Substitutions in a nanobody designed against the toxin ParE

The target is the ParE toxin of the parDE type II toxin-antitoxin system from Maricaulis.

Target sequence: MFQLVLTRPALDDLDHIARYIYTETGSIAAAQGFLEKLLARSRSMAASPFELGRPREELGPGIRSSVVGNYLIMTRYQGDVLLVLRYVEGHRALAHLLDEPPDP

Starting nanobody, numbered sequentially along the chain: QVQLVESGGGLVQAGGSLRLSCAASGFISGIRVMAWYRQAPGKEREWVAAIRTADGEKKYADSVKGRFTISRDNAKNTVYLQMNSLKPEDTAVYYCYVDPDPAYWGQGTQVTVSA

Predicted complex (target, then binder):
Amino acid sequence: MFQLVLTRPALDDLDHIARYIYTETGSIAAAQGFLEKLLARSRSMAASPFELGRPREELGPGIRSSVVGNYLIMTRYQGDVLLVLRYVEGHRALAHLLDEPPDP
Amino acid sequence: QVQLVESGGGLVQAGGSLRLSCAASGFISGIRVMAWYRQAPGKEREWVAAIRTADGEKKYADSVKGRFTISRDNAKNTVYLQMNSLKPEDTAVYYCYVDPDPAYWGQGTQVTVSA
């Protein structure tokens, strides 16, 4: 069981994802629905008694990834905290995980 | 990749028992944790039980401890939840979960416990 904490970059990712979905669909409901899927998965991971996600130690100590649709939730476990580092589109996450801005 | 199919739910009277099964199929590599979650109407999905594959360690939510038992069949990549002494509060859709790269939550299996 962990306390869920979202970083500023992760919060910015959620805003960017919502805007992208709205631009593509014209639907606020679709954008909100997908954000809730990401947040709900994050909360379910924090509620787990075990650390979850695919280890990504090559990206840094304790970094893990978890798949939701075409997106990854990038996390780090630190003590009793589950820190969400980023919410990224899957094929972009492996290039420069934490430092790469969205590329137009 | 991994497809998860839950079964074994149903309607049962309080005090009764049910056994849930979850079969994982498709490409399954490096499963580290298998777990059950549940979602009651109007509530968030909550963790119920988990088993770690490396050492077989089992953990349970306080609300089900002593009543539910998680187990797995290594040969079939199948996880089970034996639910005894069921209460109306256990009424929910039960979902299974595998780590590290699970498929979407399946449709789950409905468990309804009548008073």

All structures and binding effects described here are computed, and none is measured.

Round one makes p.Asp99Thr in the nanobody's CDR3 loop and gives a large predicted loss. Asp99 rests against the target's Leu52 and hydrogen-bonds to the backbone of its Gly53. With threonine, which is neutral and branches close to the main chain, the complex cannot be modelled reliably. The starting design remains the current lead.

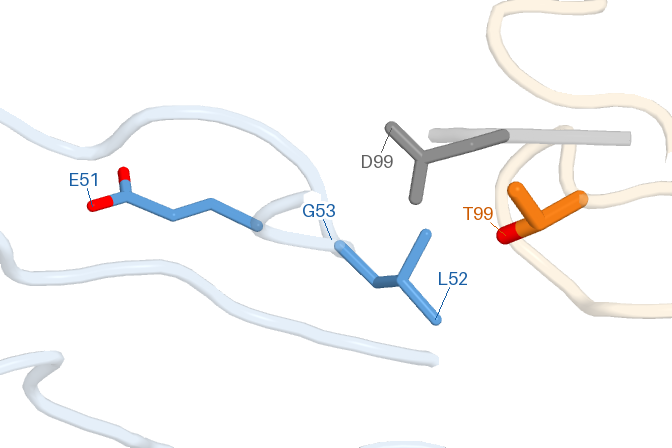
The p.Asp99Thr site, with the old side chain in gray, the new one in orange and target residues Glu51, Leu52 and Gly53 in blue. Throughout, dashed lines are the polar contacts of just the one model drawn; the description keeps to bonds found in a majority of the models.

Round two, p.Ala103Gly in CDR3, leaves predicted binding essentially unchanged. Alanine only grazes the target's Arg41, and glycine grazes Arg41 and Val67. The missing methyl group appears to matter little, and the substitution is not kept.

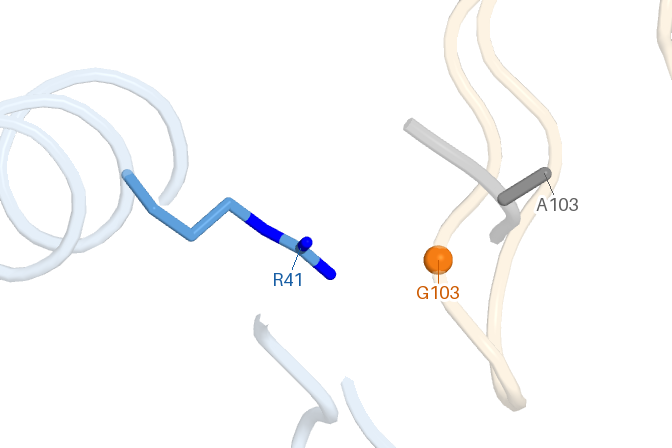
The p.Ala103Gly site near target Arg41, with the old binder laid onto the new pose.

In round three, p.Tyr97Trp in CDR3 brings a predicted loss. Both rings lie against the target's Leu52, but the binder's Tyr37 loses its hydrogen bond to the backbone of target Ser44. The larger indole may fit this spot less well, so tyrosine stays.

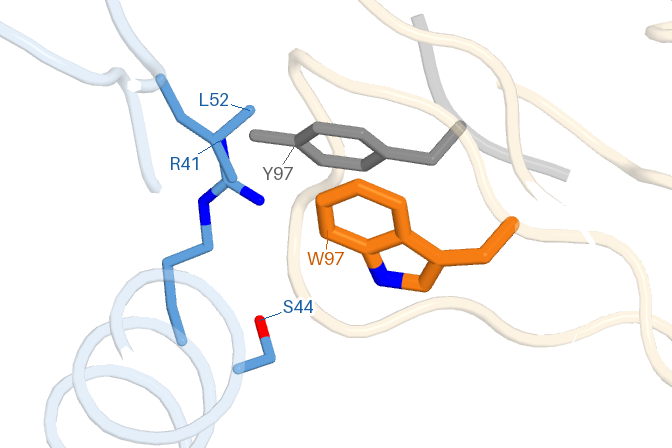
The p.Tyr97Trp site with target Arg41, Ser44 and Leu52.

Round four tries p.Asp99Gln, and the predicted loss is large. Glutamine can form hydrogen bonds but is longer than aspartate and uncharged. No dependable pose emerges to show whether it could keep the contacts with target Leu52 and Gly53.

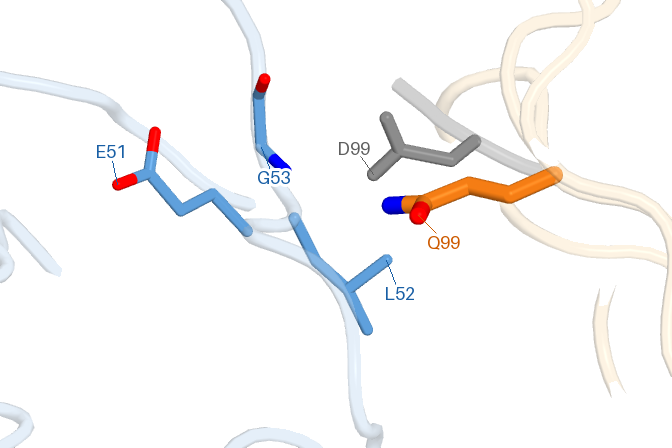
The p.Asp99Gln site with target Glu51, Leu52 and Gly53.

With p.Asp99His in round five comes another large predicted loss. A mostly neutral ring replaces the small carboxylate beside the target's Leu52 and Gly53, and the nanobody's placement is again uncertain.

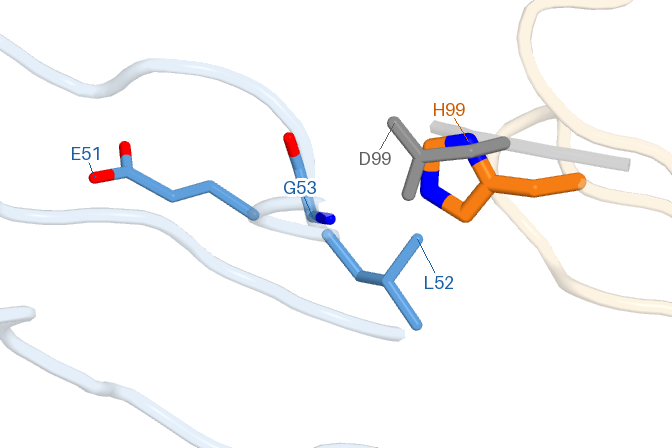
The p.Asp99His site with target Glu51, Leu52 and Gly53.

Round six, p.Asp99Gly, also produces a large predicted loss. Removing the side chain yields no trustworthy pose either. Since glycine adds no bulk, crowding alone is unlikely to explain the losses here, and aspartate seems to contribute something of its own.

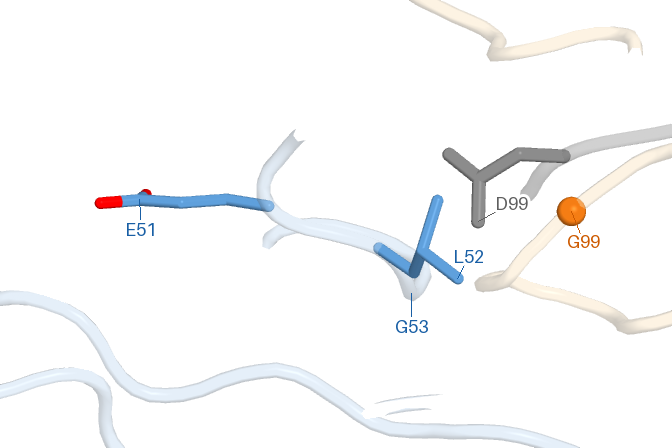
The p.Asp99Gly variant laid onto the earlier design's pose, with target Glu51, Leu52 and Gly53.

Round seven introduces p.Asp99Met, at a large predicted loss. A flexible, nonpolar chain might suit the target's Leu52, but it lacks aspartate's charge and polarity, and the complex has no reliable arrangement. Asp99 stays.

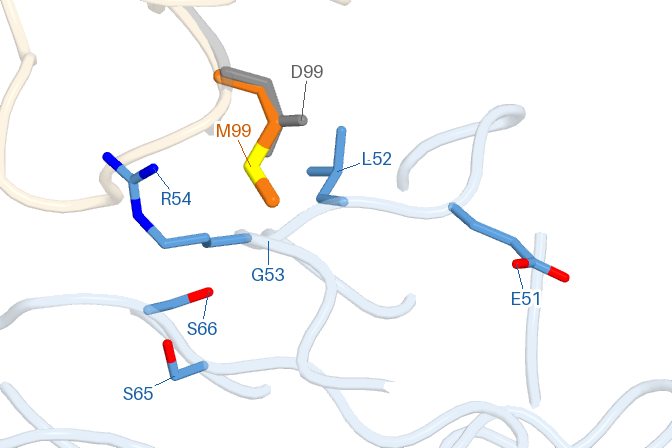
The p.Asp99Met variant laid onto the earlier design's pose, with target residues including Leu52, Gly53 and Arg54.

In round eight, p.Pro100Ser in CDR3 yields a predicted gain. Proline sits against the target's Gly53 and Arg54, whereas serine makes no lasting contact with the target. The binder's Arg32 now packs against those two residues, and its Asp101 exchanges packing on target Arg54 for Val67. Removing the rigid ring plausibly lets the neighbouring residues settle better. This variant becomes the current lead, and later rounds carry Ser100.

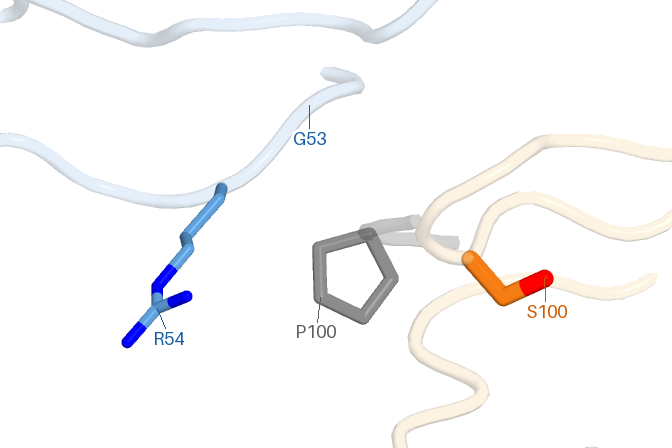
The p.Pro100Ser site with target Gly53 and Arg54.

Round nine, p.Ile51Val in CDR2, makes no appreciable difference to predicted binding. Either side chain merely brushes the target's Phe50, so one carbon fewer probably matters little. The binder's Asp101 shifts from target Val67 back to Arg54, and the current lead is unchanged.

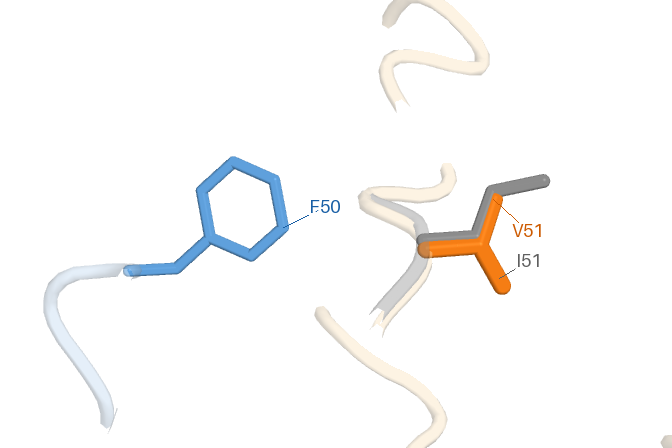
The p.Ile51Val site with target Phe50.

Round ten makes p.Val33Ile in CDR1, and a predicted loss follows. Like valine, isoleucine nestles against the target's Phe50 and Leu52. The binder's Glu44 gains a salt bridge to target Arg43, and its Asp101 moves from target Val67 to Arg54. These contacts do not clearly explain the loss, though the hydrophobic patch may have little room for an extra carbon. Valine is retained.

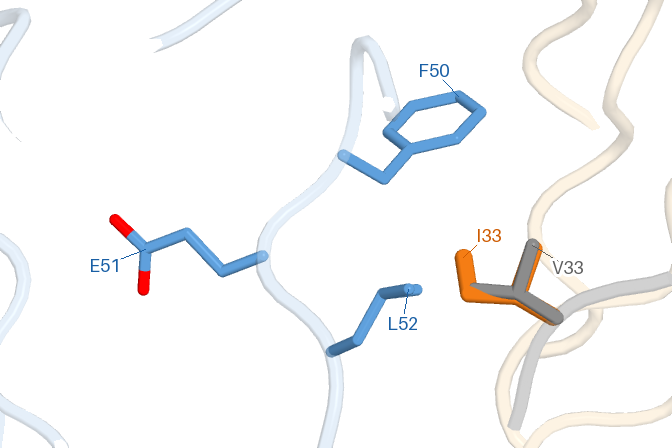
The p.Val33Ile site with target Phe50, Glu51 and Leu52.

For p.Arg52Phe in CDR2, round eleven returns a predicted loss. Phenylalanine packs against the target's Phe50, as arginine does. The binder's Trp47 gains contact with that ring, and its Asp99 pairs with target Arg41. However, the binder's Val33, Tyr37 and Ala50 lose their links to target Leu52, Ser44 and Pro49, respectively. The aromatic pairing seems to come at a cost to the surrounding fit.

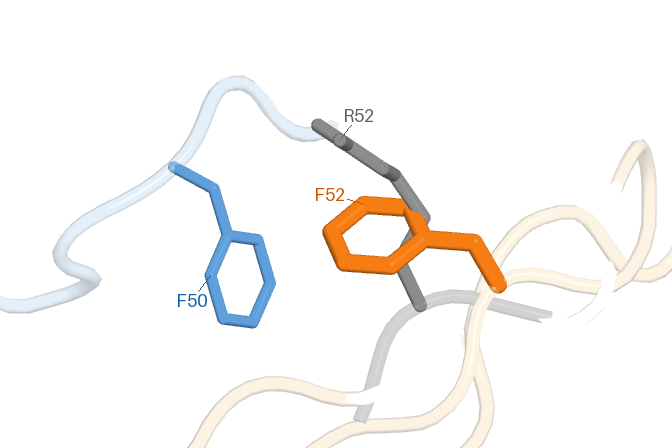
The p.Arg52Phe site with target Phe50.

Round twelve tests p.Arg52Met and records a large predicted loss. Methionine still lies against target Phe50, and the only other change is binder Asp101 moving from target Val67 to Arg54, too little to explain the drop. Both replacements lack arginine's flat, positive guanidinium group, which can interact favorably with aromatic rings and may be what this site prefers. Arg52 stays in the binder.

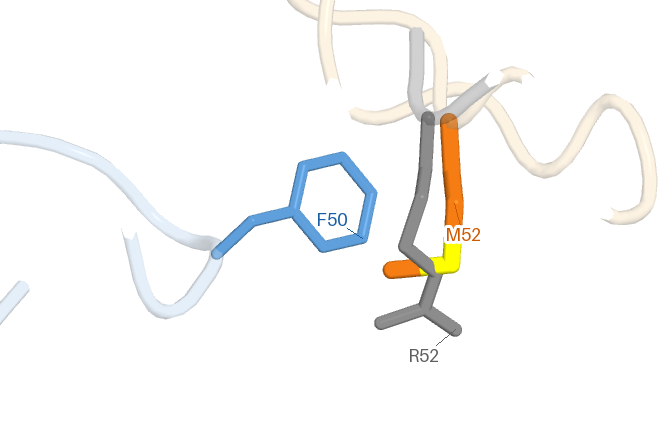
The p.Arg52Met site with target Phe50.

In round thirteen, p.Asp99Glu leaves predicted binding about level with the current lead. Glutamate preserves the contact with target Leu52 and the hydrogen bond to Gly53, and adds a salt bridge to Arg41. The binder's Lys59 gains a hydrogen bond to the backbone of target Pro49, while its Tyr37 loses the one to Ser44. Keeping the negative charge may be what makes this substitution tolerable, but it is not adopted.

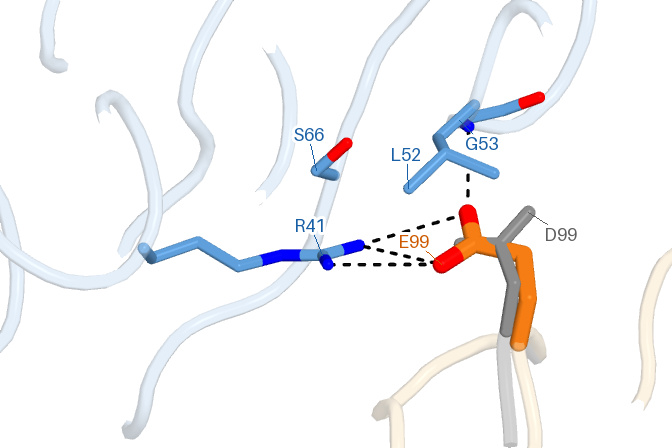
The p.Asp99Glu site with target Arg41, Leu52, Gly53 and Ser66.

Round fourteen, p.Arg32Lys in CDR1, results in a predicted loss. Arginine hydrogen-bonds to the backbone of target Gly53 and packs against Gly53 and Arg54, while lysine only skims them. New packing by binder Tyr37 and Trp47 on target Ser44 and Ala47 does not compensate, and binder Asp101 leaves target Val67. Both side chains are positive, so arginine's reach and broad polar tip are the likelier assets, and it stays.

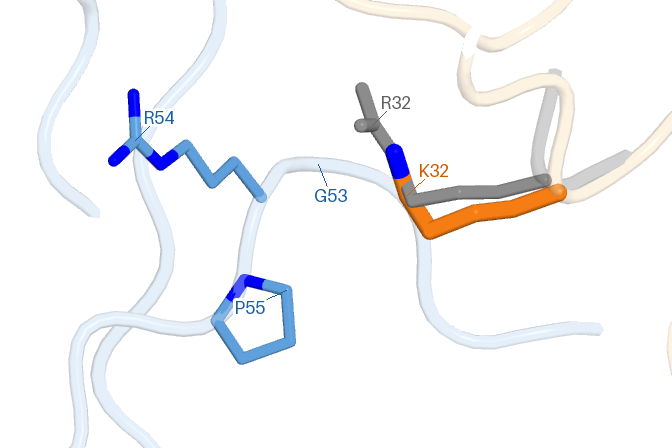
The p.Arg32Lys site with target Gly53, Arg54 and Pro55.

Round fifteen makes p.Asp99Tyr, with a predicted loss. Tyrosine packs against target Leu52 and Gly53 and keeps the hydrogen bond to Gly53. The binder's Lys59 and Asp101 gain hydrogen bonds to the target backbone at Pro49 and Val67, but its Arg32 stops packing on Gly53. Every uncharged replacement at position 99 fares worse, which suggests that the charge matters. Tyrosine and glutamate are tested alongside Ser100, however, so they are not strictly comparable with the earlier replacements. Aspartate remains.

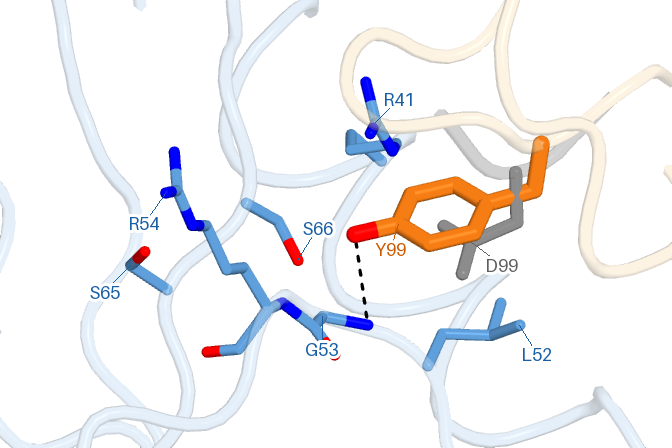
The p.Asp99Tyr site with target residues including Arg41, Leu52, Gly53 and Arg54.

Round sixteen, p.Asp101Gln in CDR3, is neutral for predicted binding. Aspartate lies against target Val67, and glutamine against Arg54. The binder's Tyr37 gains packing on target Ser44, and its Glu44 forms a salt bridge with Arg43. Negative charge appears dispensable at position 101, and the current lead stands.

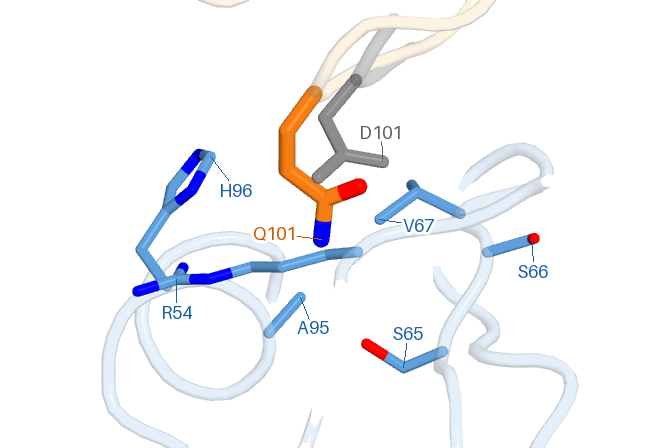
The p.Asp101Gln site with target residues including Arg54, Ser65, Ser66 and Val67.

In round seventeen, p.Pro102Gly in CDR3 gives a predicted gain. Proline packs against target Val67, whereas glycine only lightly touches Arg41, Ser66 and Val67. The binder's Asp99 now forms a salt bridge with target Arg41, its Lys59 hydrogen-bonds to the backbone of Pro49, and its Arg32 reaches Pro55. In exchange, binder Arg32 and Tyr37 give up hydrogen bonds to target Gly53 and Ser44, and binder Ala50 leaves target Pro49. Glycine's backbone freedom may let the loop seat better. This variant becomes the current lead.

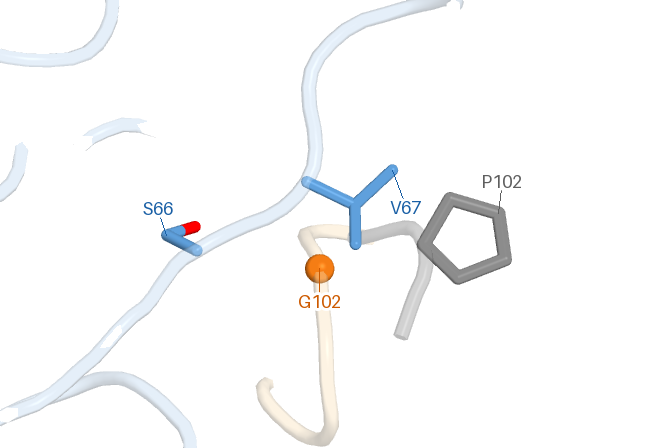
The p.Pro102Gly site with target Ser66 and Val67.

The best design overall carries p.Pro100Ser and p.Pro102Gly. It shows a large predicted gain over the start, with an interface modelled at moderate confidence.

Final sequence: QVQLVESGGGLVQAGGSLRLSCAASGFISGIRVMAWYRQAPGKEREWVAAIRTADGEKKYADSVKGRFTISRDNAKNTVYLQMNSLKPEDTAVYYCYVDSDGAYWGQGTQVTVSA

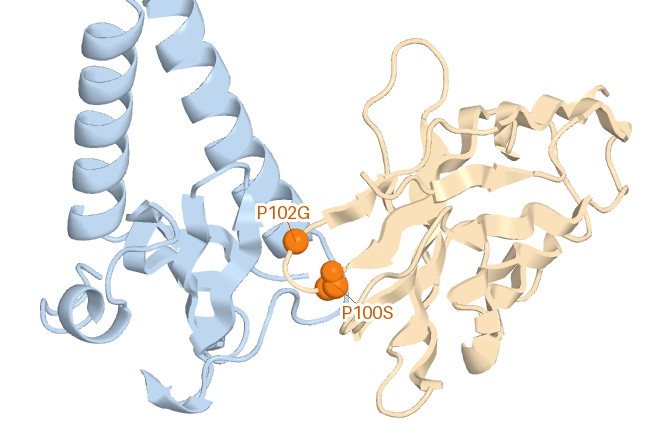
The final complex, with the target in pale blue, the binder in pale orange and side chains that differ from the start as orange spheres.

The predictions favor a binder that closely covers the target's loop from Pro49 to Pro55. The binder's Val33, Ala50, Arg52, Glu57 and Lys59 surround target Phe50, with Trp47 and Lys59 on Pro49 and Val33 also on Leu52. Compact valine is preferred to isoleucine at binder position 33, and arginine to a nonpolar side chain at 52. Arginine also outdoes lysine at 32, where it lies against target Arg54 and Pro55.

In CDR3, the predictions favor an acidic residue at 99, beside target Arg41, Leu52 and Gly53, and tyrosine over tryptophan at 97, where it hydrogen-bonds to target Arg41. The binder's Asp101 pairs with target Arg54 and makes a backbone hydrogen bond with Val67, although glutamine is tolerated there in the Pro102 design. Serine at 100 and glycine at 102 are favored over proline, even though they touch the target less. The main things to avoid are those two prolines, added bulk at 33 or 97, and loss of the acid at 99 or the arginines at 32 and 52.